A protein surface that mixes carboxylates with aromatic rings poses a double problem for a binder. The acidic groups give up their water reluctantly unless offered hydrogen bonds or positive charge, while the rings call for close nonpolar packing. Such a site was presented to a nanobody by a BACON domain-containing protein from Gordonia malaquae.

Target sequence, possibly a single domain: MQAPHATDLEDLGLQVSHDVESPWVTTVTATNYVDESITVTWSTQEDFAWIQFSISETPRVEIYRDQVESLQFSRDPNGSLQIHISTRWPDTSGSTRITLDNRVIIRDSVTQSN

Starting nanobody: QVQLVESGGGLVQAGGSLKVSCAASGRVIIIIIMAWFRQAPGKEREFVSGIWRKGTSYYADSVKGRFTISRDNTKNTVSLQMDSLKPEDTAVYYCAAFVPPPFGLTQANSYKYWGQGTQVTVSS

Predicted starting complex, target first:
Amino acid sequence: MQAPHATDLEDLGLQVSHDVESPWVTTVTATNYVDESITVTWSTQEDFAWIQFSISETPRVEIYRDQVESLQFSRDPNGSLQIHISTRWPDTSGSTRITLDNRVIIRDSVTQSN
Amino acid sequence: QVQLVESGGGLVQAGGSLKVSCAASGRVIIIIIMAWFRQAPGKEREFVSGIWRKGTSYYADSVKGRFTISRDNTKNTVSLQMDSLKPEDTAVYYCAAFVPPPFGLTQANSYKYWGQGTQVTVSS
């Protein structure tokens, strides 16, 4: 899978951690000022991403994505964090887009291809 | 809620082989990691081997080259083939299942679900 380097994530102001025993497993956490948090954990060896949305440290949504092709983090011009997770199977593709600013918005789609 | 049931333990002579298996059942959406730990009398429980859902496997140094872990996701089973067994491999072997992050592959405290264990005894 394509994934960002730690320095790119730190330049975006994100908290980054690695599992000591499995350093290819990376966790990023971002929190807005109303205590809504997105945690993304991914493995470049197993090609998965785990997404957790929390309010005041209480998990509300947990999403597992398999067959991850790419994972991208960016900020738009107004400072909102954008997270894009792309998945691919032979006849199907998926997109998960997360926006974090004043509120967390998660948009997910699965598209069948011919 | 996951239930883990081990099988296949027993008594074997040094240099012999044994296979232990673990079946997971219950209301589980995703089991990312399944692992084997062992505990000998008077010792702390220690990591033996673990396997990720996609098949990447890990081994404690003491068992590398002798033990082989495998996983069948359609049956939710994990197996540990133990070859060239030594008396120091004598222990109760526990199956464990890892709940998603934070990860600690070799840390027993990171695993939420445990089996009751199966005894493996290697005689001289």

Residues are numbered sequentially along each chain, without an antibody numbering scheme. All structures were computed, and every gain or loss reflects a prediction about the interface, not a measurement of affinity.

At the start, the nanobody's CDR1 loop lay against the target's Phe48 and Tyr64. CDR2 met Trp24, Glu46 and their neighbours, while CDR3 covered Trp50 and hydrogen-bonded to Glu21. All substitutions were made in the nanobody, and each mutant was compared with the working design, the best found up to that point.

The first mutant changed tyrosine 58 to leucine in CDR2 and phenylalanine 98 to leucine in CDR3, for a large predicted gain. Tyr58 had packed on the target's Trp24, whereas Leu58 only grazed Glu21, and neither residue at 98 made steady contact. The binder's Thr56 took over at Trp24, and Arg53 and Lys54 gained backbone hydrogen bonds to Glu46, although Lys54 lost its salt bridge to Asp66. CDR2 may have settled more closely, but neither substitution could be credited alone. Both entered the working design.

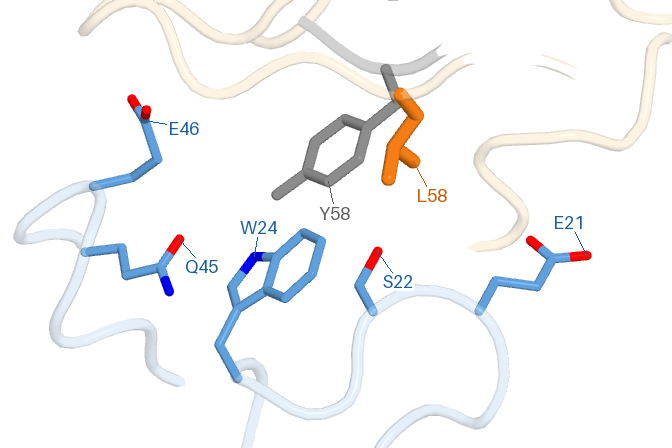
Tyrosine 58 to leucine near the target's Glu21, Trp24 and Glu46, with the old side chain gray, the new one orange and target residues blue. Here and below, any dashes link polar atoms that lie close in one sampled model; the text goes by what most predictions agree on, which may be fewer bonds.

Changing threonine 56 to leucine and proline 101 to tryptophan brought a large predicted loss, and the complex could not be modelled reliably. Thr56 had hydrogen-bonded to the target's Glu46, and Pro101 had rested on Trp50. The missing hydroxyl, the bulky indole or both could have been responsible.

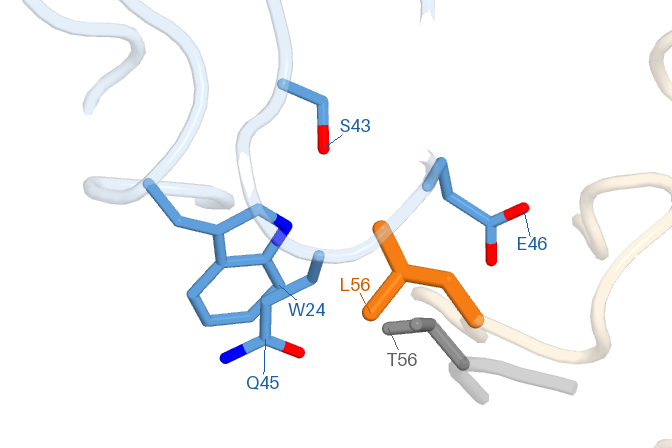
Threonine 56 to leucine beside the target's Trp24 and Glu46.

A single substitution, threonine 56 to tyrosine, gave a predicted loss. The ring still packed on the target's Trp24, but the packing and hydrogen bonds to Glu46 disappeared. Tyrosine carries its hydroxyl much farther from the backbone, probably too far to serve the same partner.

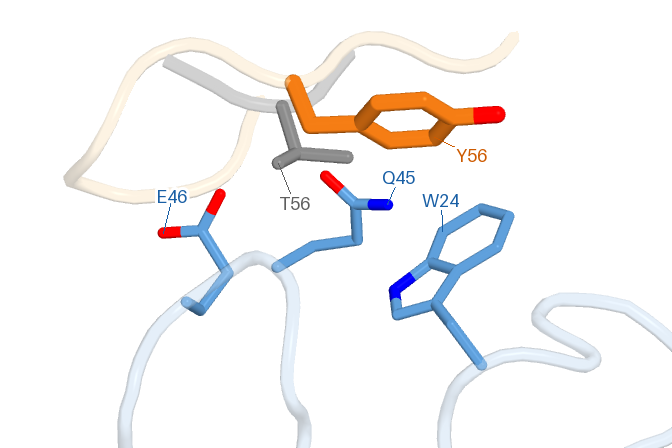
Threonine 56 to tyrosine with the target's Trp24, Gln45 and Glu46.

The next mutant combined isoleucine 32 to threonine, lysine 54 to threonine, threonine 56 to tryptophan and glycine 104 to alanine. The predicted loss was large, with no dependable binding geometry. In the working design, Ile32 packed on the target's Tyr64, Gly104 skirted Glu21, Lys54 paired with Asp47 and Thr56 bonded to Glu46. Removing both polar side chains from this acidic patch was a plausible cause.

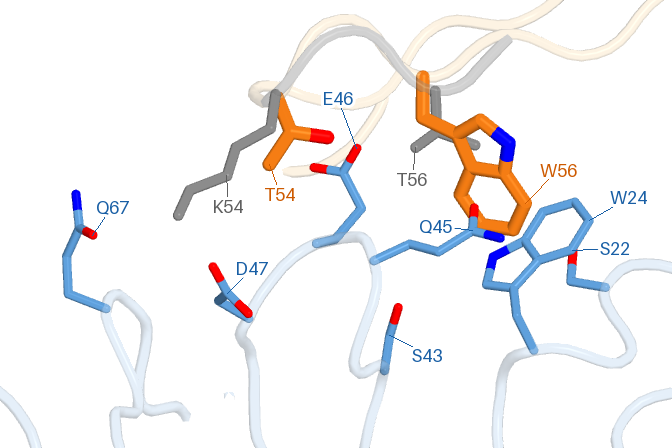
Threonine 56 to tryptophan and lysine 54 to threonine, overlaid on the earlier pose near the target's Trp24, Glu46 and Asp47.

Tryptophan 52 to methionine, lysine 54 to tyrosine, leucine 58 to tyrosine and glycine 104 to asparagine together produced a large predicted loss. Again the nanobody could not be placed with confidence. The mutant lacked both the ring that had covered the target's Val25, Glu46 and Phe48 and the charge that had met Asp47, though individual effects were inseparable.

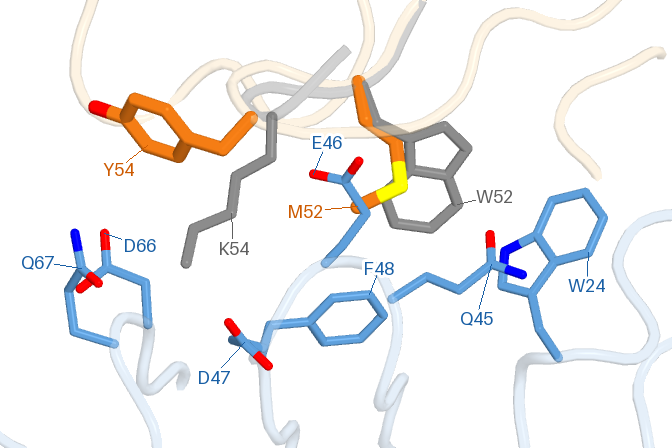
Lysine 54 to tyrosine and tryptophan 52 to methionine, overlaid on the earlier pose beside the target's Glu46, Asp47 and Phe48.

With tryptophan 52 to phenylalanine, leucine 58 to isoleucine, proline 101 to serine and threonine 106 to methionine, the prediction was a large loss. Phe52 kept the old contacts, and Ile58 remained peripheral. Ser101, however, left the target's Trp50, and Met106 touched Glu21 without threonine's hydrogen bonds. These changes suggested that CDR3 bore much of the cost.

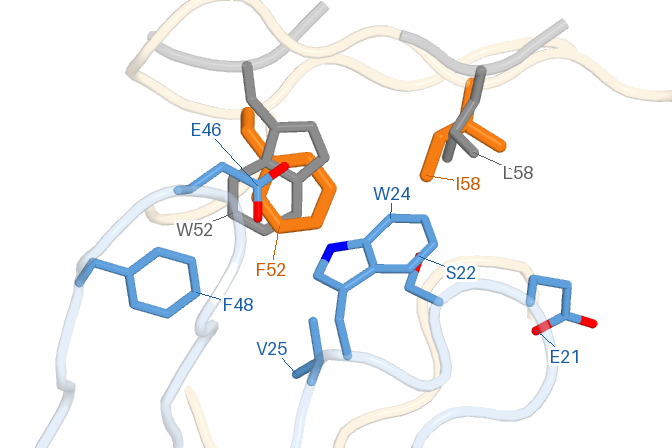
Tryptophan 52 to phenylalanine and leucine 58 to isoleucine near the target's Ser22, Val25, Glu46 and Phe48.

Proline 100 to glycine yielded a predicted gain. Proline had packed on the target's Trp50 and Tyr64, while glycine merely brushed Trp50. Elsewhere, the binder's Arg53 reached Tyr64, and Trp52 shifted from Val25 to Ser22 and Trp24. A smaller, more flexible residue may have let the loops seat better despite the packing surrendered. Gly100 was carried forward.

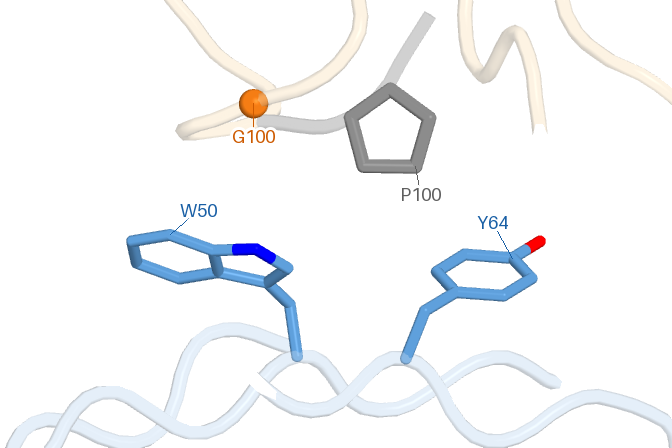
Proline 100 to glycine beside the target's Trp50 and Tyr64.

Isoleucine 30 to leucine, glycine 104 to alanine, threonine 106 to histidine and glutamine 107 to asparagine made a mutant with a large predicted loss. His106 still bonded to the target's Glu21, but the shorter Asn107 did not. Leu30 lost Tyr64, and Ala104 lacked glycine's backbone hydrogen bond to Asp19. Even conservative substitutions could evidently put partners out of reach.

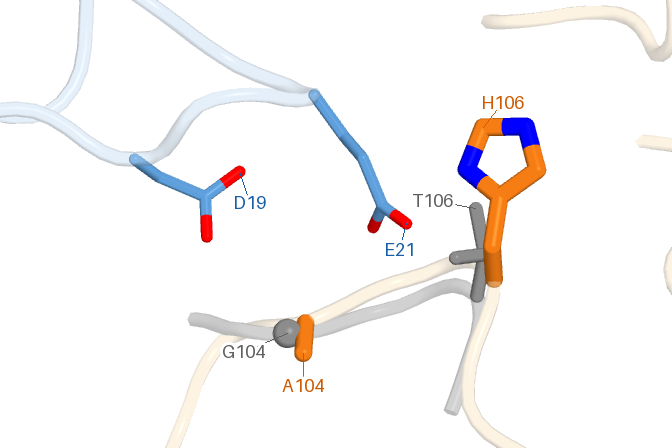
Threonine 106 to histidine and glycine 104 to alanine with the target's Asp19 and Glu21.

On its own, glycine 104 to phenylalanine led to a predicted loss. The backbone hydrogen bond to the target's Asp19 survived, and the ring found no partner. The contacts did not explain the decline, although this loop may have favored a conformation easiest for glycine.

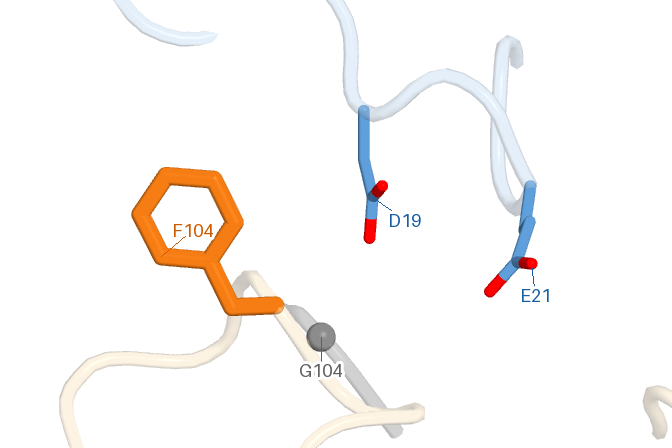
Glycine 104 to phenylalanine near the target's Asp19 and Glu21.

When glycine 100 to phenylalanine was paired with threonine 106 to aspartate, a large loss was predicted. Phe100 added packing on the target's Trp50, but Asp106 replaced a hydrogen bond to Glu21 with a nearby negative charge. Repulsion between carboxylates was a likely contributor, though bulk at 100 may also have mattered.

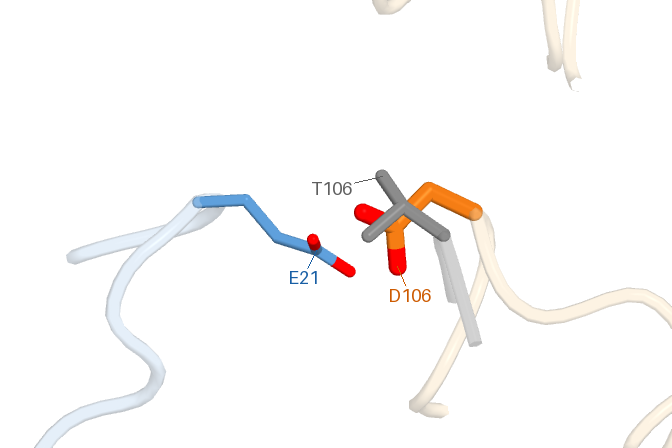
Threonine 106 to aspartate next to the target's Glu21.

Isoleucine 30 to valine with glycine 100 to asparagine registered a large predicted loss. Val30 lost the target's Tyr64, and Asn100 packed on Trp50. The binder's Trp52 moved from Ser22 and Trp24 back to Val25, hinting that a side chain at 100 undid the arrangement glycine had allowed.

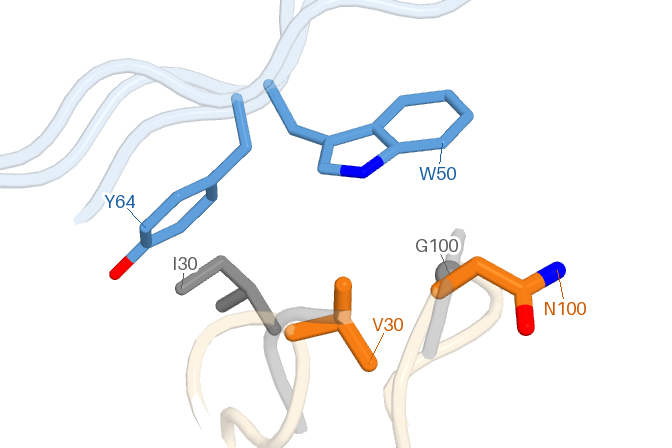
Glycine 100 to asparagine and isoleucine 30 to valine with the target's Trp50 and Tyr64.

Proline 101 to valine, tested alone, caused a large predicted loss. Valine still packed on the target's Trp50, but the binder's Ile30 and Arg53 both lost their packing on Tyr64. Proline's ring restricts the backbone, so it probably helped position the surrounding interface as well as supplying nonpolar surface.

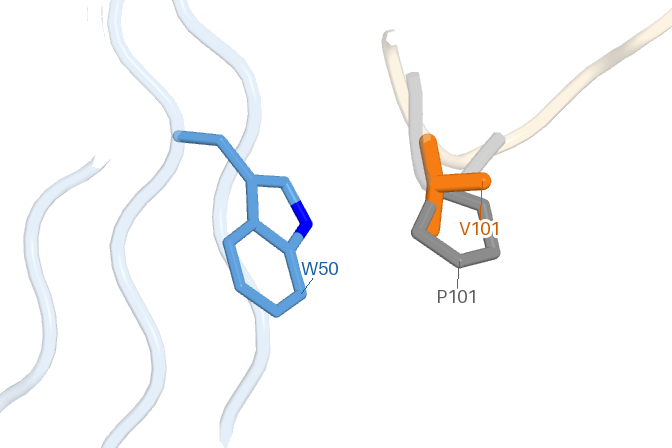
Proline 101 to valine at the target's Trp50, with the old binder overlaid on the new pose.

Another mutant carried isoleucine 30 to tryptophan, lysine 54 to serine, glycine 55 to asparagine and proline 101 to tyrosine. It showed a large predicted loss and no trustworthy complex. The original residues had contacted the target's Tyr64, Asp47, Glu46 and Trp50, respectively. Losing Pro101 might have sufficed, but the positive charge at 54 was also gone.

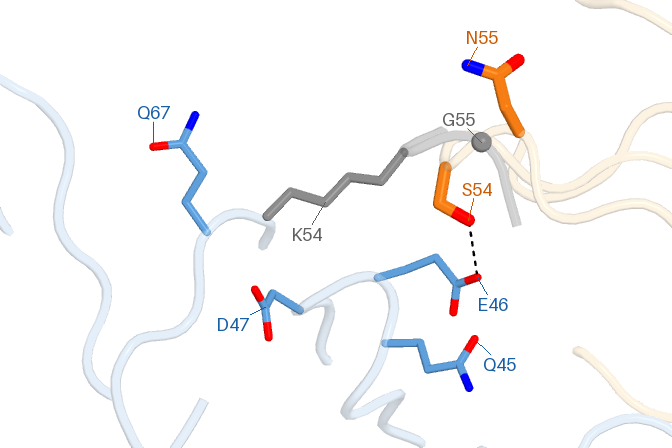
Lysine 54 to serine and glycine 55 to asparagine near the target's Glu46 and Asp47.

Isoleucine 30 to valine, tryptophan 52 to tyrosine, lysine 54 to arginine and threonine 106 to serine jointly gave a predicted gain. This time Val30 held the target's Tyr64. Tyr52 retained Trp24, Glu46 and Phe48, while Arg54 kept the salt bridge to Asp47 and added packing there. Ser106 bonded to Glu21 through both backbone and side chain. Each preserved the chemical character of its position, and although none could be singled out, all four joined the working design.

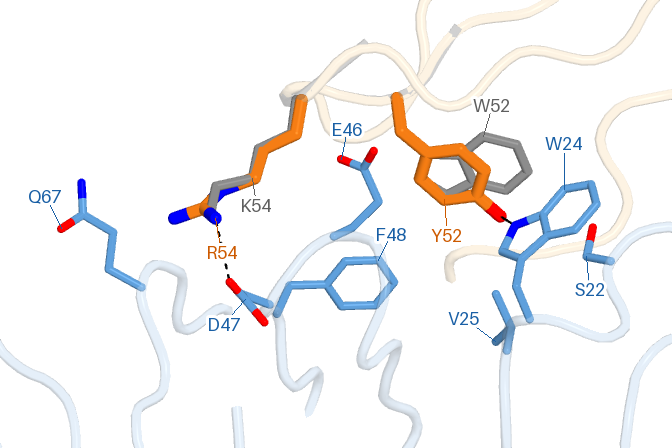
Tryptophan 52 to tyrosine and lysine 54 to arginine among the target's Trp24, Glu46, Asp47 and Phe48.

Arginine 54 to isoleucine incurred a large predicted loss. Isoleucine still packed on the target's Glu46 but lost the backbone hydrogen bond to it and the salt bridge to Asp47. The binder's Tyr52 and Thr56 also slipped off Trp24. The charged side chain thus appeared to anchor much of CDR2.

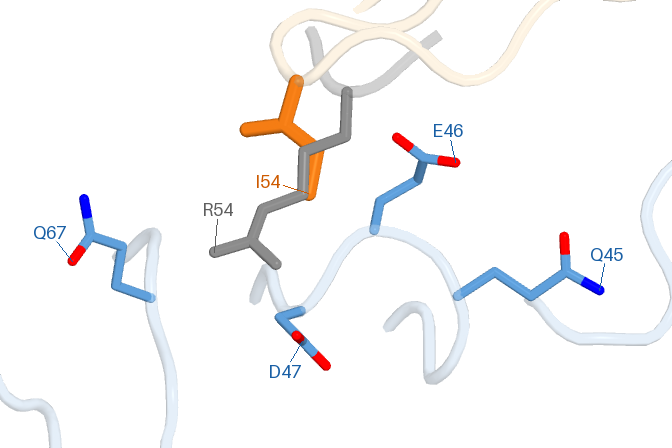
Arginine 54 to isoleucine beside the target's Glu46 and Asp47.

Threonine 56 to tyrosine, repeated in the new background, resulted in a large predicted loss. Tyr56 kept its packing on the target's Trp24 and a backbone hydrogen bond to Glu46, but lost threonine's side-chain bond and packing there. The binder's Tyr52 also left Trp24. As before, a short hydroxyl-bearing residue seemed the better fit.

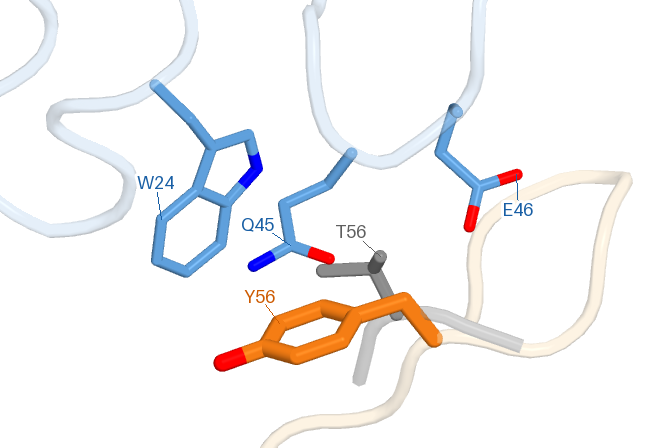
Threonine 56 to tyrosine near the target's Trp24 and Glu46.

The best design overall therefore carried Val30, Tyr52, Arg54, Leu58, Leu98, Gly100 and Ser106. It had a confidently modelled interface and represented a large predicted gain over the start.

Final nanobody: QVQLVESGGGLVQAGGSLKVSCAASGRVIVIIIMAWFRQAPGKEREFVSGIYRRGTSLYADSVKGRFTISRDNTKNTVSLQMDSLKPEDTAVYYCAALVGPPFGLSQANSYKYWGQGTQVTVSS

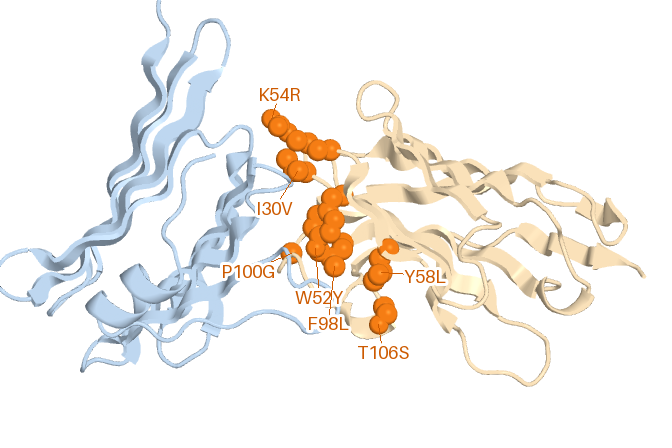
The final complex, with the target pale blue, the binder pale orange and side chains that differ from the start as orange spheres.

The predictions favored a binder that answered the target's acids with well-placed donors and positive charge. In CDR2, this meant arginine or lysine at 54 for Asp47, threonine at 56 for Glu46, and backbone hydrogen bonds to Glu46 from positions 53 to 56. In CDR3, it meant serine or threonine at 106 for Glu21. The target's rings were best met by an aromatic residue at 52 against Trp24 and Phe48, branched aliphatic residues at 30 and 32 against Tyr64, and prolines at 101 and 102 against Trp50. Glycine was preferred at 100 and 104, and leucines at 58 and 98 were favored as a pair.

The clearest things to avoid were removing the charge at 54, placing a large ring at 56 or 104, and replacing Pro101. An acid facing Glu21 was also suspect, although it was never tested alone.